Recognition of a SUI1 domain-containing protein by an antibody Fv

An arginine, with a long hydrocarbon stem and a charged tip, marked the site on the target, a SUI1 domain-containing protein from Oxymonadida. The binder was an antibody Fv, numbered here sequentially along each chain. All structures and outcomes were computed, and none was measured in a laboratory.

Target sequence, possibly a single domain: MSTNIPGITQVDPFKSEIEETAAGADGLIHLRVQNRVGKKKVTTITGFNDMVNFDAVLKRLQKDFNCGGSIVDDKEFGRVLRVNGDFRDQLKKFLVDNGMVHENQIKIHVG

Starting design: VH: DVQLQESGPGLVKPSQSLSLTCTVTGYSITDYGLWNWIRQFPGNELEWMGYINIFDMTSYNPSLKSRISITRDTSKNQFFLQLNPVTTEDTATYYCARADTKNFLFDYWGQGTLVTVSA VL: DIKMTQSPSLMSASPGEKVTMTCSASSSINSIYWYQQKPRSSPKPWIYLTSNLASGVPARFSGSGSGTSYSLTISSMEAEDAATYYCQQYSNLYWTFGAGTKLEIK

In silico complex, binder last:
């Protein structure tokens, strides 16, 4: 099985710059922090395309950030990756460093 | 002591598939890095072909996008190039290389393998 | 698509001479990389992020530049510096190489 990566259309005669990234249809990854009960915070990542290996990404984030996390399906945002803590800046760096998105595809939300 | 080594056939016929293996020692391809194929034409021009990351996400040079596939086998610590179909214009020395995720430098290269595409 | 132009394509220098070669980008970039290649060898990392020397690179090498104009300088040429030097940019998950500057010893 020669697996070419999701999102590539075979025999597409149109070529453009490499725009295939982990970002989905709107082209943006959104990093938000939400407060939980007490002083605890959760960072959410939304906007990944469906072909991203969410389990592998979460497992690596939990190891590198020494944190818990989960993958949830949300009515508004679709598949959401969550990590316990405020990791907005570290997540941006992680996504860019691993070649998953361009830096300008990441929007960090305040509050 | 990270080492990369290319292997595969040195001669391929036009319209057939080119398949190469990069074997990595001294570092796990499941650790941080972008695992790249780069080729050098007889006129010495270098061309980045594509990478695979630790999450099996790939990125390809648009000029090759319809013909290229990069995959990996983590149990053997190997990643692979497939280019199909090939023409004589694909004759080149093929390198595998790691890009450092901190600075995107190609910090380790294989020794290269010459692939000739000839009838 | 960003095109990288290296100049000159070929140059010579005597031992002890200062050497400067240039690399131009078709549009502004944030930084540049340099690789040294000798015959029958793979390219070696040389300079990264414009001015940082890769491991093992002699201190006589330096890199500089910004925007669209970058250079590699050897403060005092040595015979072992004879090689081809490639510049390279990285942006937007895409790497582009220049055509190389071949540096010969006189």
């Amino acid at each position: 099985m020669s697996t070419n990566i999701p999102g590539i259309t075979q025999v597409d005669p149109f070529k453009s710059e490499i725009e295939e990234t982990a970002a989905g249809a709107d082209g943006l990854i959104h990093l938000r922090v939400q407060n939980r009960v007490g002083k605890k915070k959760v960072t959410t990542i939304t906007g990944f395309n469906d072909m991203v290996n969410f389990d592998a990404v979460l497992k690596r984030l939990q190891k590198d950030f020494n944190c818990g996390g989960s993958i949830v399906d949300d009515k508004e945002f679709g598949r959401v990756l969550r990590v316990n803590g405020d990791f907005r800046d570290q997540l941006k760096k992680f996504l860019v460093d691993n070649g998953m998105v361009h830096e300008n595809q990441i929007k960090i939300h305040v509050g | 002591d990270v080492q990369l080594q290319e292997s595969g056939p040195g001669l391929v016929k036009p319209s057939q598939s080119l398949s190469l293996t990069c074997t990595v020692t001294g570092y796990s391809i499941t650790d941080y890095g972008l695992w790249n194929w780069i080729r050098q034409f007889p006129g010495n021009e270098l061309e980045w072909m594509g990478y695979i990351n630790i999450f099996d996400m790939t990125s390809y040079n648009p000029s090759l996008k319809s013909r290229i596939s990069i995959t990996r086998d983590t149990s053997k610590n190997q990643f692979f190039l497939q280019l199909n179909p090939v023409t004589t214009e694909d004759t080149a020395t093929y390198y595998c290389a790691r890009a450092d995720t901190k600075n995107f430098l190609f910090d380790y290269w294989g020794q290269g393998t010459l692939v000739t595409v000839s009838a | 698509d960003i095109k990288m132009t290296q100049s000159p394509s070929l140059m010579s220098a005597s031992p002890g001479e200062k050497v400067t070669m240039t690399c131009s980008a078709s549009s502004s970039i944030n930084s540049i990389y340099w690789y040294q290649q000798k015959p029958r060898s793979s390219p070696k990392p040389w300079i990264y992020l414009t001015s940082n020397l890769a491991s093992g690179v002699p201190a006589r090498f330096s890199g500089s530049g910004s925007g669209t104009s970058y250079s590699l300088t050897i403060s005092s040429m040595e015979a072992e510096d004879a090689a081809t030097y490639y510049c390279q940019q990285y942006s937007n998950l895409y790497w582009t190489f220049g055509a190389g500057t071949k540096l010969e010893i006189k």

The arginine, R60, lay on a helix with A56, V57 and D64. Another helix supplied F94, D97 and N98, followed by a loop from G99 to H102. The heavy chain covered most of this surface, while light CDR-L3 met the loop. Each design was compared with the baseline, the best design up to that point.

The heavy Y32F + light Y94D design was predicted to bind far less avidly than the baseline. Heavy Y32, in CDR-H1, had rested against target R60, D64, F94 and N98 and hydrogen-bonded to D64. Phenylalanine, lacking the hydroxyl, only grazed R60. Light position 94 had no persistent contact either way, and this pair alone could not apportion the loss.

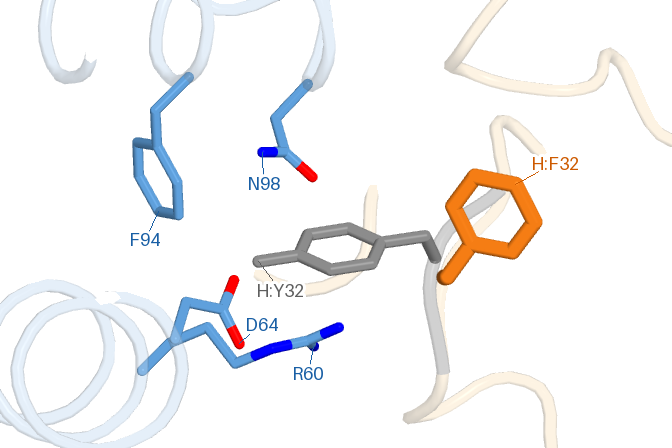
Heavy Y32F near target R60, D64, F94 and N98, with the old side chain gray, the new one orange and target residues blue. Throughout, dashed lines are the polar contacts of just the one model drawn; the text follows the consensus of the predictions, so the two can differ.

For heavy D31T + light N92S, predicted binding was much lower. Heavy T31 made a backbone hydrogen bond to target R60, and light S92 made one to H102. However, the binder moved, and heavy T30 lost its bond to R60 while heavy Y32 lost both R60 and D64. The new bonds apparently did not repay the old.

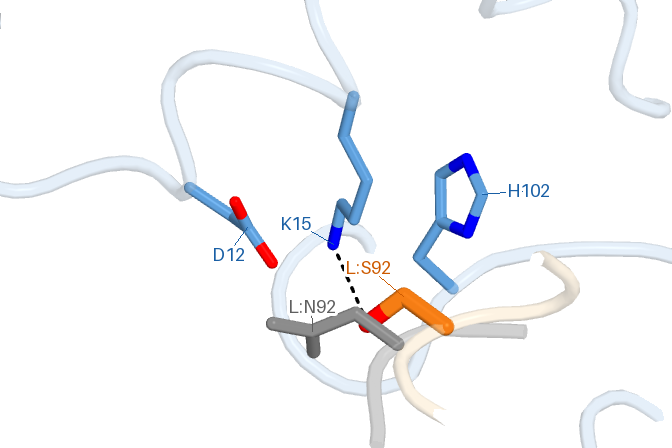
Light N92S with target D12, K15 and H102.

The prediction for heavy Y51S was a large loss. This CDR-H2 tyrosine had lain against target G99 and hydrogen-bonded to its backbone. Serine also carries a hydroxyl but was probably too short to reach, and it made no lasting contact. Heavy Y32 also parted from target F94, and heavy L34 from N98.

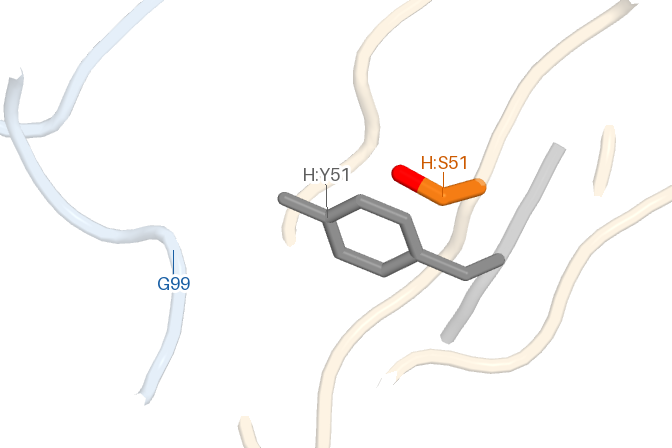
Heavy Y51S with target G99.

With heavy T58W + heavy Y60I, the modelled result was a loss of binding. Neither CDR-H2 position had touched the target consistently, and afterwards the tryptophan merely brushed target E20. The binder settled differently and the salt bridge from heavy framework K65 to E20 broke, a possible source of the cost.

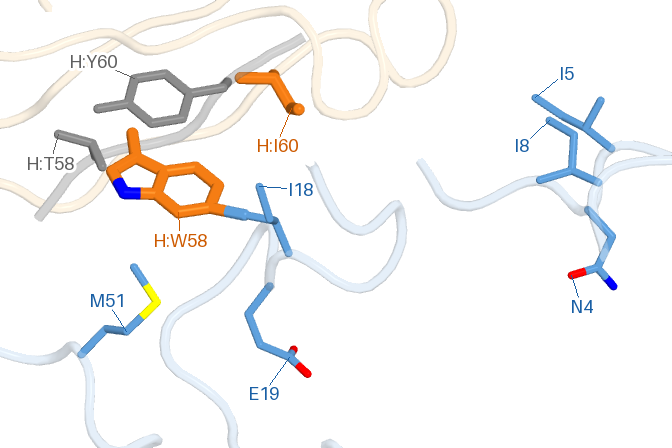
Heavy T58W + heavy Y60I with target N4, I5, I8, I18, E19 and M51.

The heavy Y32I design was expected to bind less avidly than the baseline. Isoleucine is shorter than tyrosine and has no polar tip. It gave up target D64, F94 and N98 and kept only a faint touch on R60.

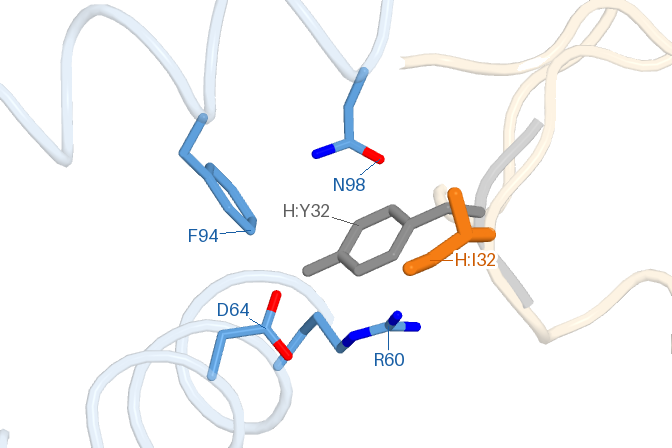
Heavy Y32I with target R60, D64, F94 and N98.

For heavy Y32F alone, computed binding was lower. The ring still leaned on target R60, but the D64 bond and the F94 and N98 contacts disappeared, suggesting that the hydroxyl helped seat the whole side chain. The loss was smaller than with light Y94D included, so that edit probably carried a cost of its own.

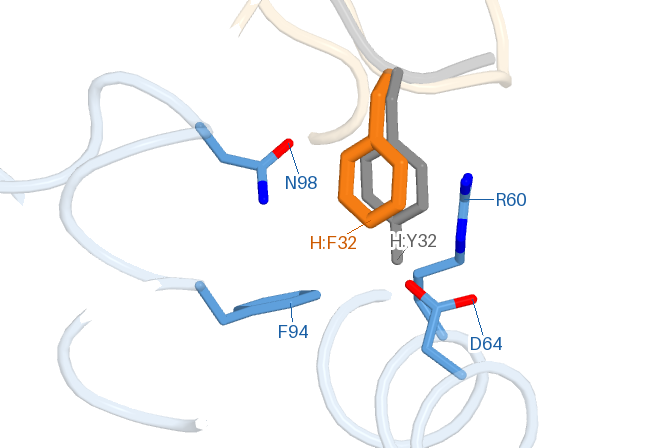
Heavy Y32F with target R60, D64, F94 and N98.

The modelled verdict on heavy Y32W was a loss. The larger ring reached target F94 and N98 but left R60 and D64, and a new backbone bond from light N92 to target H102 did not compensate. Like isoleucine and phenylalanine, tryptophan failed to reproduce the bond to D64.

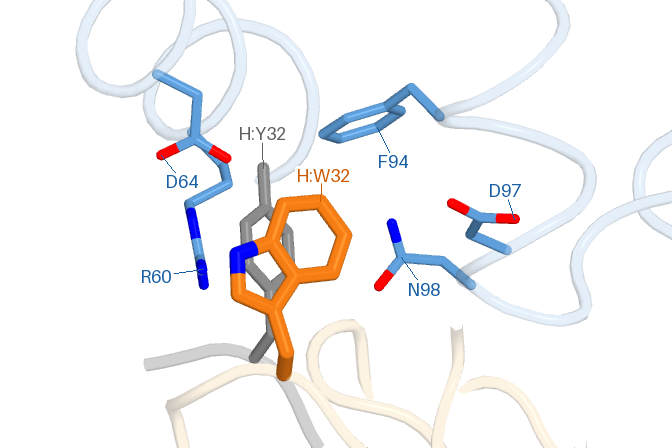
Heavy Y32W with target R60, D64, F94, D97 and N98.

Giving the binder light L93E brought a large predicted loss of binding. Glutamate touched target G99 and H102 just as leucine had, but it put a charge, which is costly to strip of water, where a nonpolar side chain had fitted. That was a plausible cause, although the binder also moved and heavy K65 lost its salt bridge to target E20.

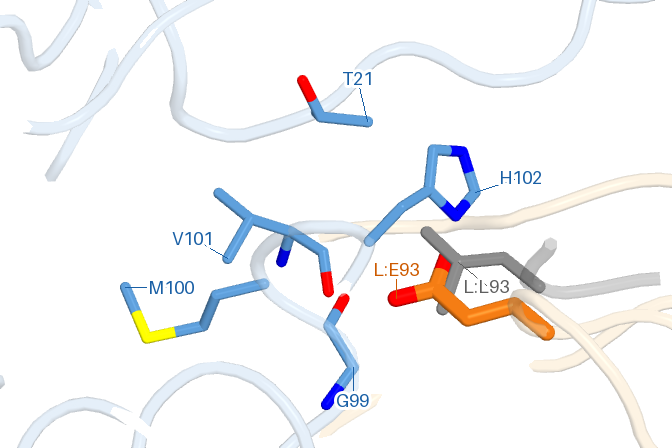
Light L93E with target T21, G99, M100, V101 and H102.

The heavy F104K design was predicted to bind more avidly than the baseline. In CDR-H3, phenylalanine had simply rested on target D97. Lysine kept that contact and added a hydrogen bond to the D97 backbone, and as the binder resettled, light L93 reached target V101. A flexible, positive donor probably suited this acidic spot better than a ring, though no salt bridge appeared. This design became the baseline.

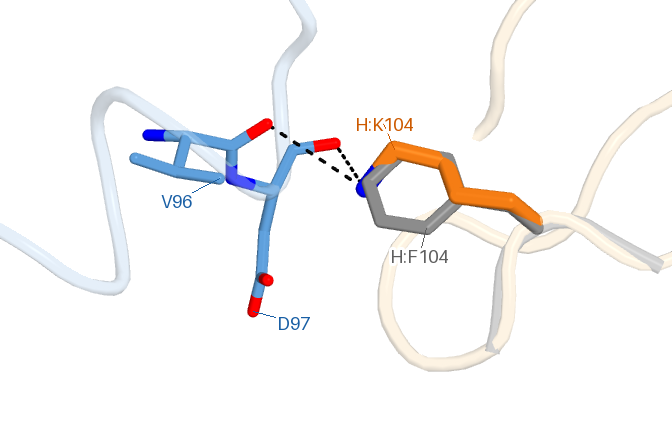
Heavy F104K with target V96 and D97, the old binder laid onto the new pose.

For heavy I54F, expected binding was far lower. Isoleucine in CDR-H2 had touched target R60, and phenylalanine extended to F94 and N98 as well, while heavy D31 gained a salt bridge to R60. Yet heavy F55 lost target A56 and R60, and heavy Y51 no longer lay against G99. The added ring seemed to gain its contacts at its neighbors' expense.

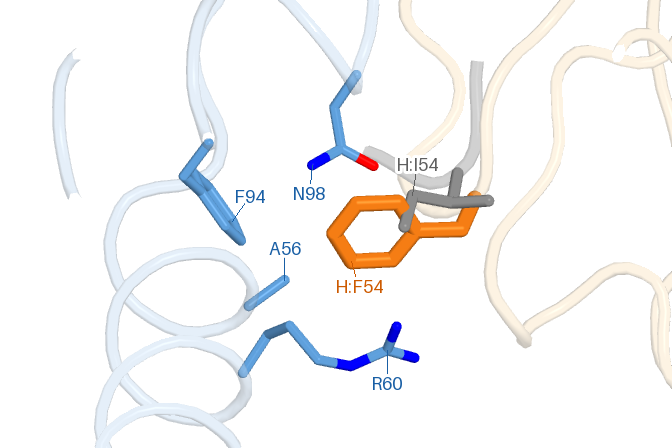
Heavy I54F with target A56, R60, F94 and N98.

The prediction for heavy I54P + heavy M57V was a gain. Proline only skimmed target A56 and R60, while valine kept methionine's contacts with A22 and M100 and added T21. Heavy F55 formed a backbone-to-backbone hydrogen bond with target N53, although heavy Y32 withdrew from F94 and N98. Compact, less flexible residues may have let CDR-H2 fit more closely, but neither edit was tested alone. Both joined heavy F104K in the baseline.

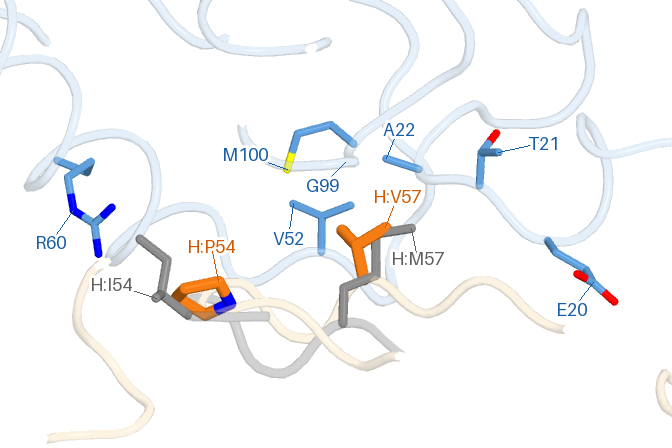
Heavy M57V + heavy I54P with target E20, T21, A22, V52, R60, G99 and M100.

Adopting heavy F55Y + light W95L led to a large computed loss of binding. Tyrosine retained phenylalanine's backbone bond and its place among target A56, V57, R60, F94, N98 and M100, and light position 95 had no stable contact before or after. The contacts did not explain the result. A hydroxyl in a largely nonpolar pocket or a loss of internal support from the tryptophan could have been responsible.

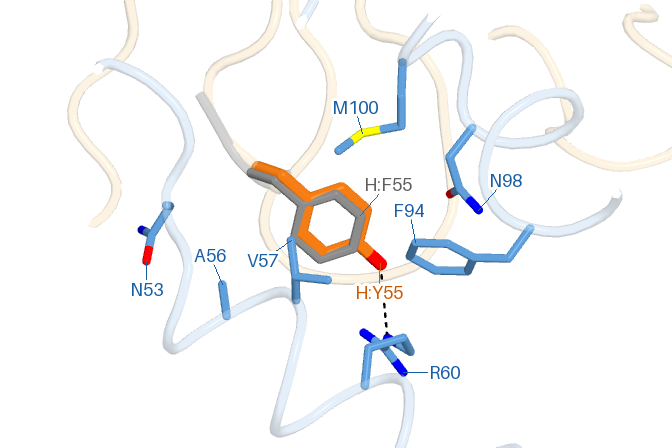
Heavy F55Y with target N53, A56, V57, R60, F94, N98 and M100.

The heavy F55V + light L93Y design was expected to bind far less avidly than the baseline. No reliable arrangement of the complex emerged, so the new contacts were unknown. Valine may have underfilled the phenylalanine's pocket, or tyrosine may have crowded target G99, V101 and H102, where leucine had sat.

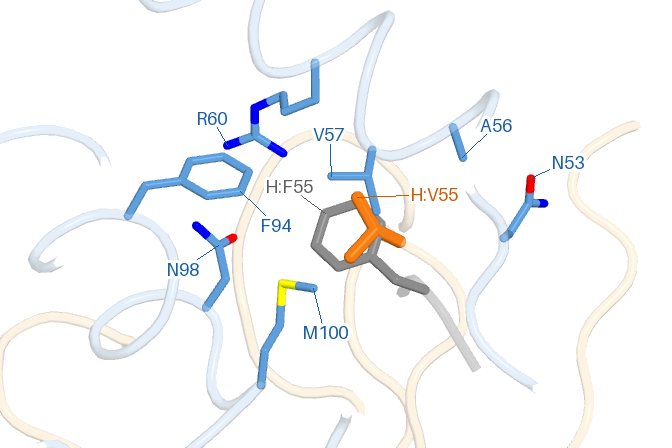
Heavy F55V with target N53, A56, V57, R60, F94, N98 and M100.

For heavy D56I + heavy T101R, modelled binding was much lower. Both original residues had been at the margin of contact. Isoleucine now pressed on target N53, arginine met N98 and formed a salt bridge with D97, and heavy D31 paired with target R60. The binder moved, but these added contacts gave no clear account of the loss.

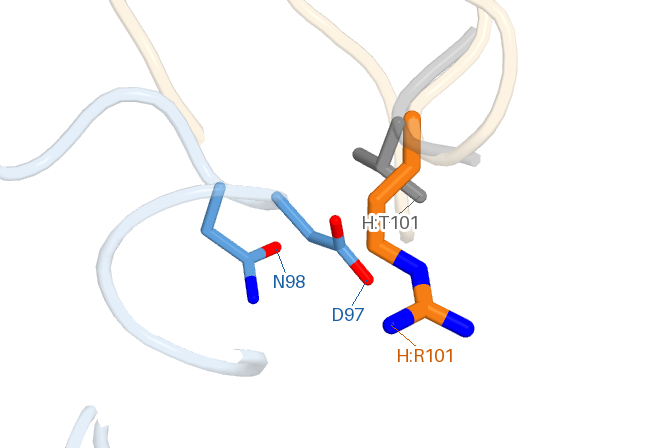
Heavy T101R with target D97 and N98.

The computed verdict on heavy Y32F + light T96I was a loss. Phenylalanine stayed against target R60 without the hydrogen bond to D64, and light position 96 remained out of regular contact. The outcome matched that of heavy Y32F alone on the earlier baseline, again pointing to the hydroxyl.

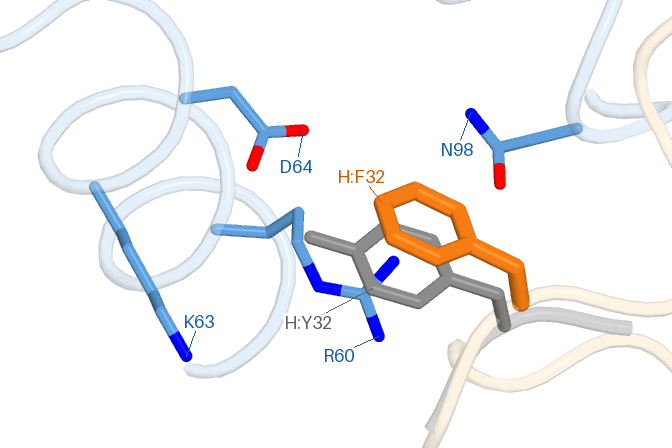
Heavy Y32F with target R60, K63, D64 and N98.

Placing heavy Y32W on this baseline produced a predicted loss of binding. Tryptophan traded target R60 and D64 for N98. As the binder moved, heavy V57 lost target T21 and light L93 lost G99, so the disturbance spread well beyond CDR-H1.

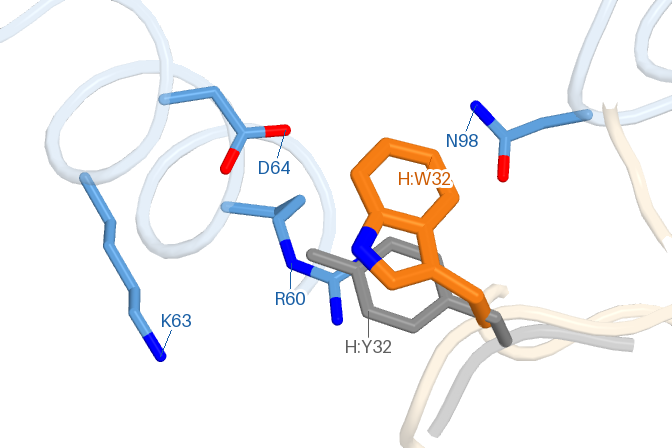
Heavy Y32W with target R60, K63, D64 and N98.

The heavy D31Q + heavy Y60K design was predicted to bind about as well as the baseline. Glutamine preserved the hydrogen bond to target R60, which ran through the backbone and so needed no particular side chain. Heavy Y60 had by now come to lie against target E20 with a backbone bond, whereas lysine hardly reached it despite the opposite charge. The edits were not kept.

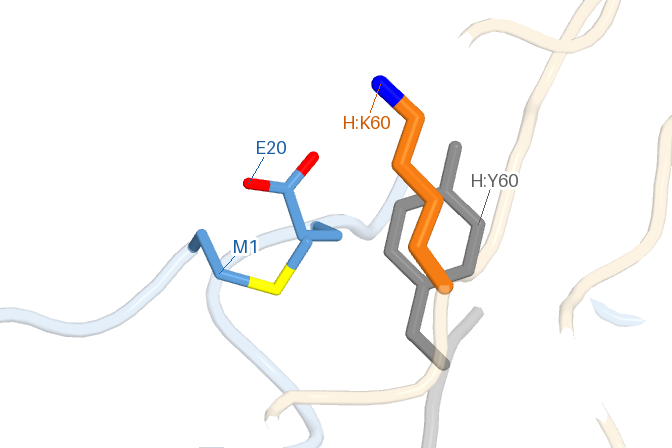
Heavy Y60K with target M1 and E20.

The best design overall was heavy I54P + heavy M57V + heavy F104K. It was predicted to bind far better than the starting design, and its interface was modelled with confidence.

Final design: VH: DVQLQESGPGLVKPSQSLSLTCTVTGYSITDYGLWNWIRQFPGNELEWMGYINPFDVTSYNPSLKSRISITRDTSKNQFFLQLNPVTTEDTATYYCARADTKNKLFDYWGQGTLVTVSA VL: DIKMTQSPSLMSASPGEKVTMTCSASSSINSIYWYQQKPRSSPKPWIYLTSNLASGVPARFSGSGSGTSYSLTISSMEAEDAATYYCQQYSNLYWTFGAGTKLEIK

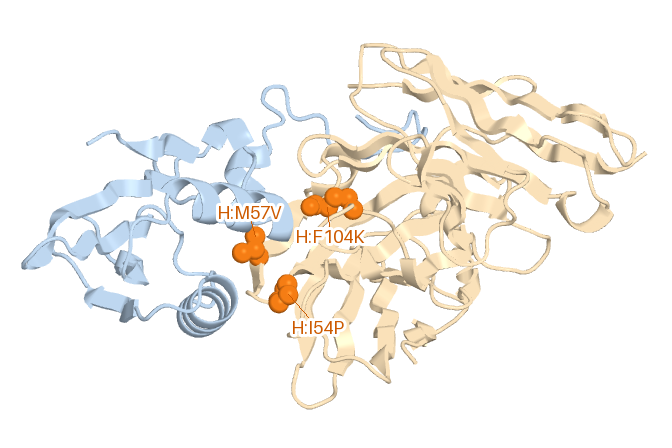
The whole final complex, with the target pale blue, the binder pale orange and side chains that differ from the start as orange spheres.

The predictions favored tyrosine at heavy 32, with its ring on target R60 and a hydrogen bond to D64, and tyrosine at heavy 51, long enough to bond to the G99 backbone. Phenylalanine at heavy 55 filled the pocket between the target helices, although its replacements were tested only in pairs. Around it, the compact combination of proline at heavy 54 and valine at heavy 57 was preferred. Lysine at heavy 104 supplied a donor for the backbone of target D97, and nonpolar leucine at light 93 covered G99, V101 and H102.

The predictions disfavored replacing either of those tyrosines, putting a bulky ring at heavy 54 or placing a negative charge at light 93. Extra contacts, even salt bridges, were no assurance of better predicted binding, and the favored design kept the established hydrogen bonds to target D64 and G99 while adding new ones to the target's backbone.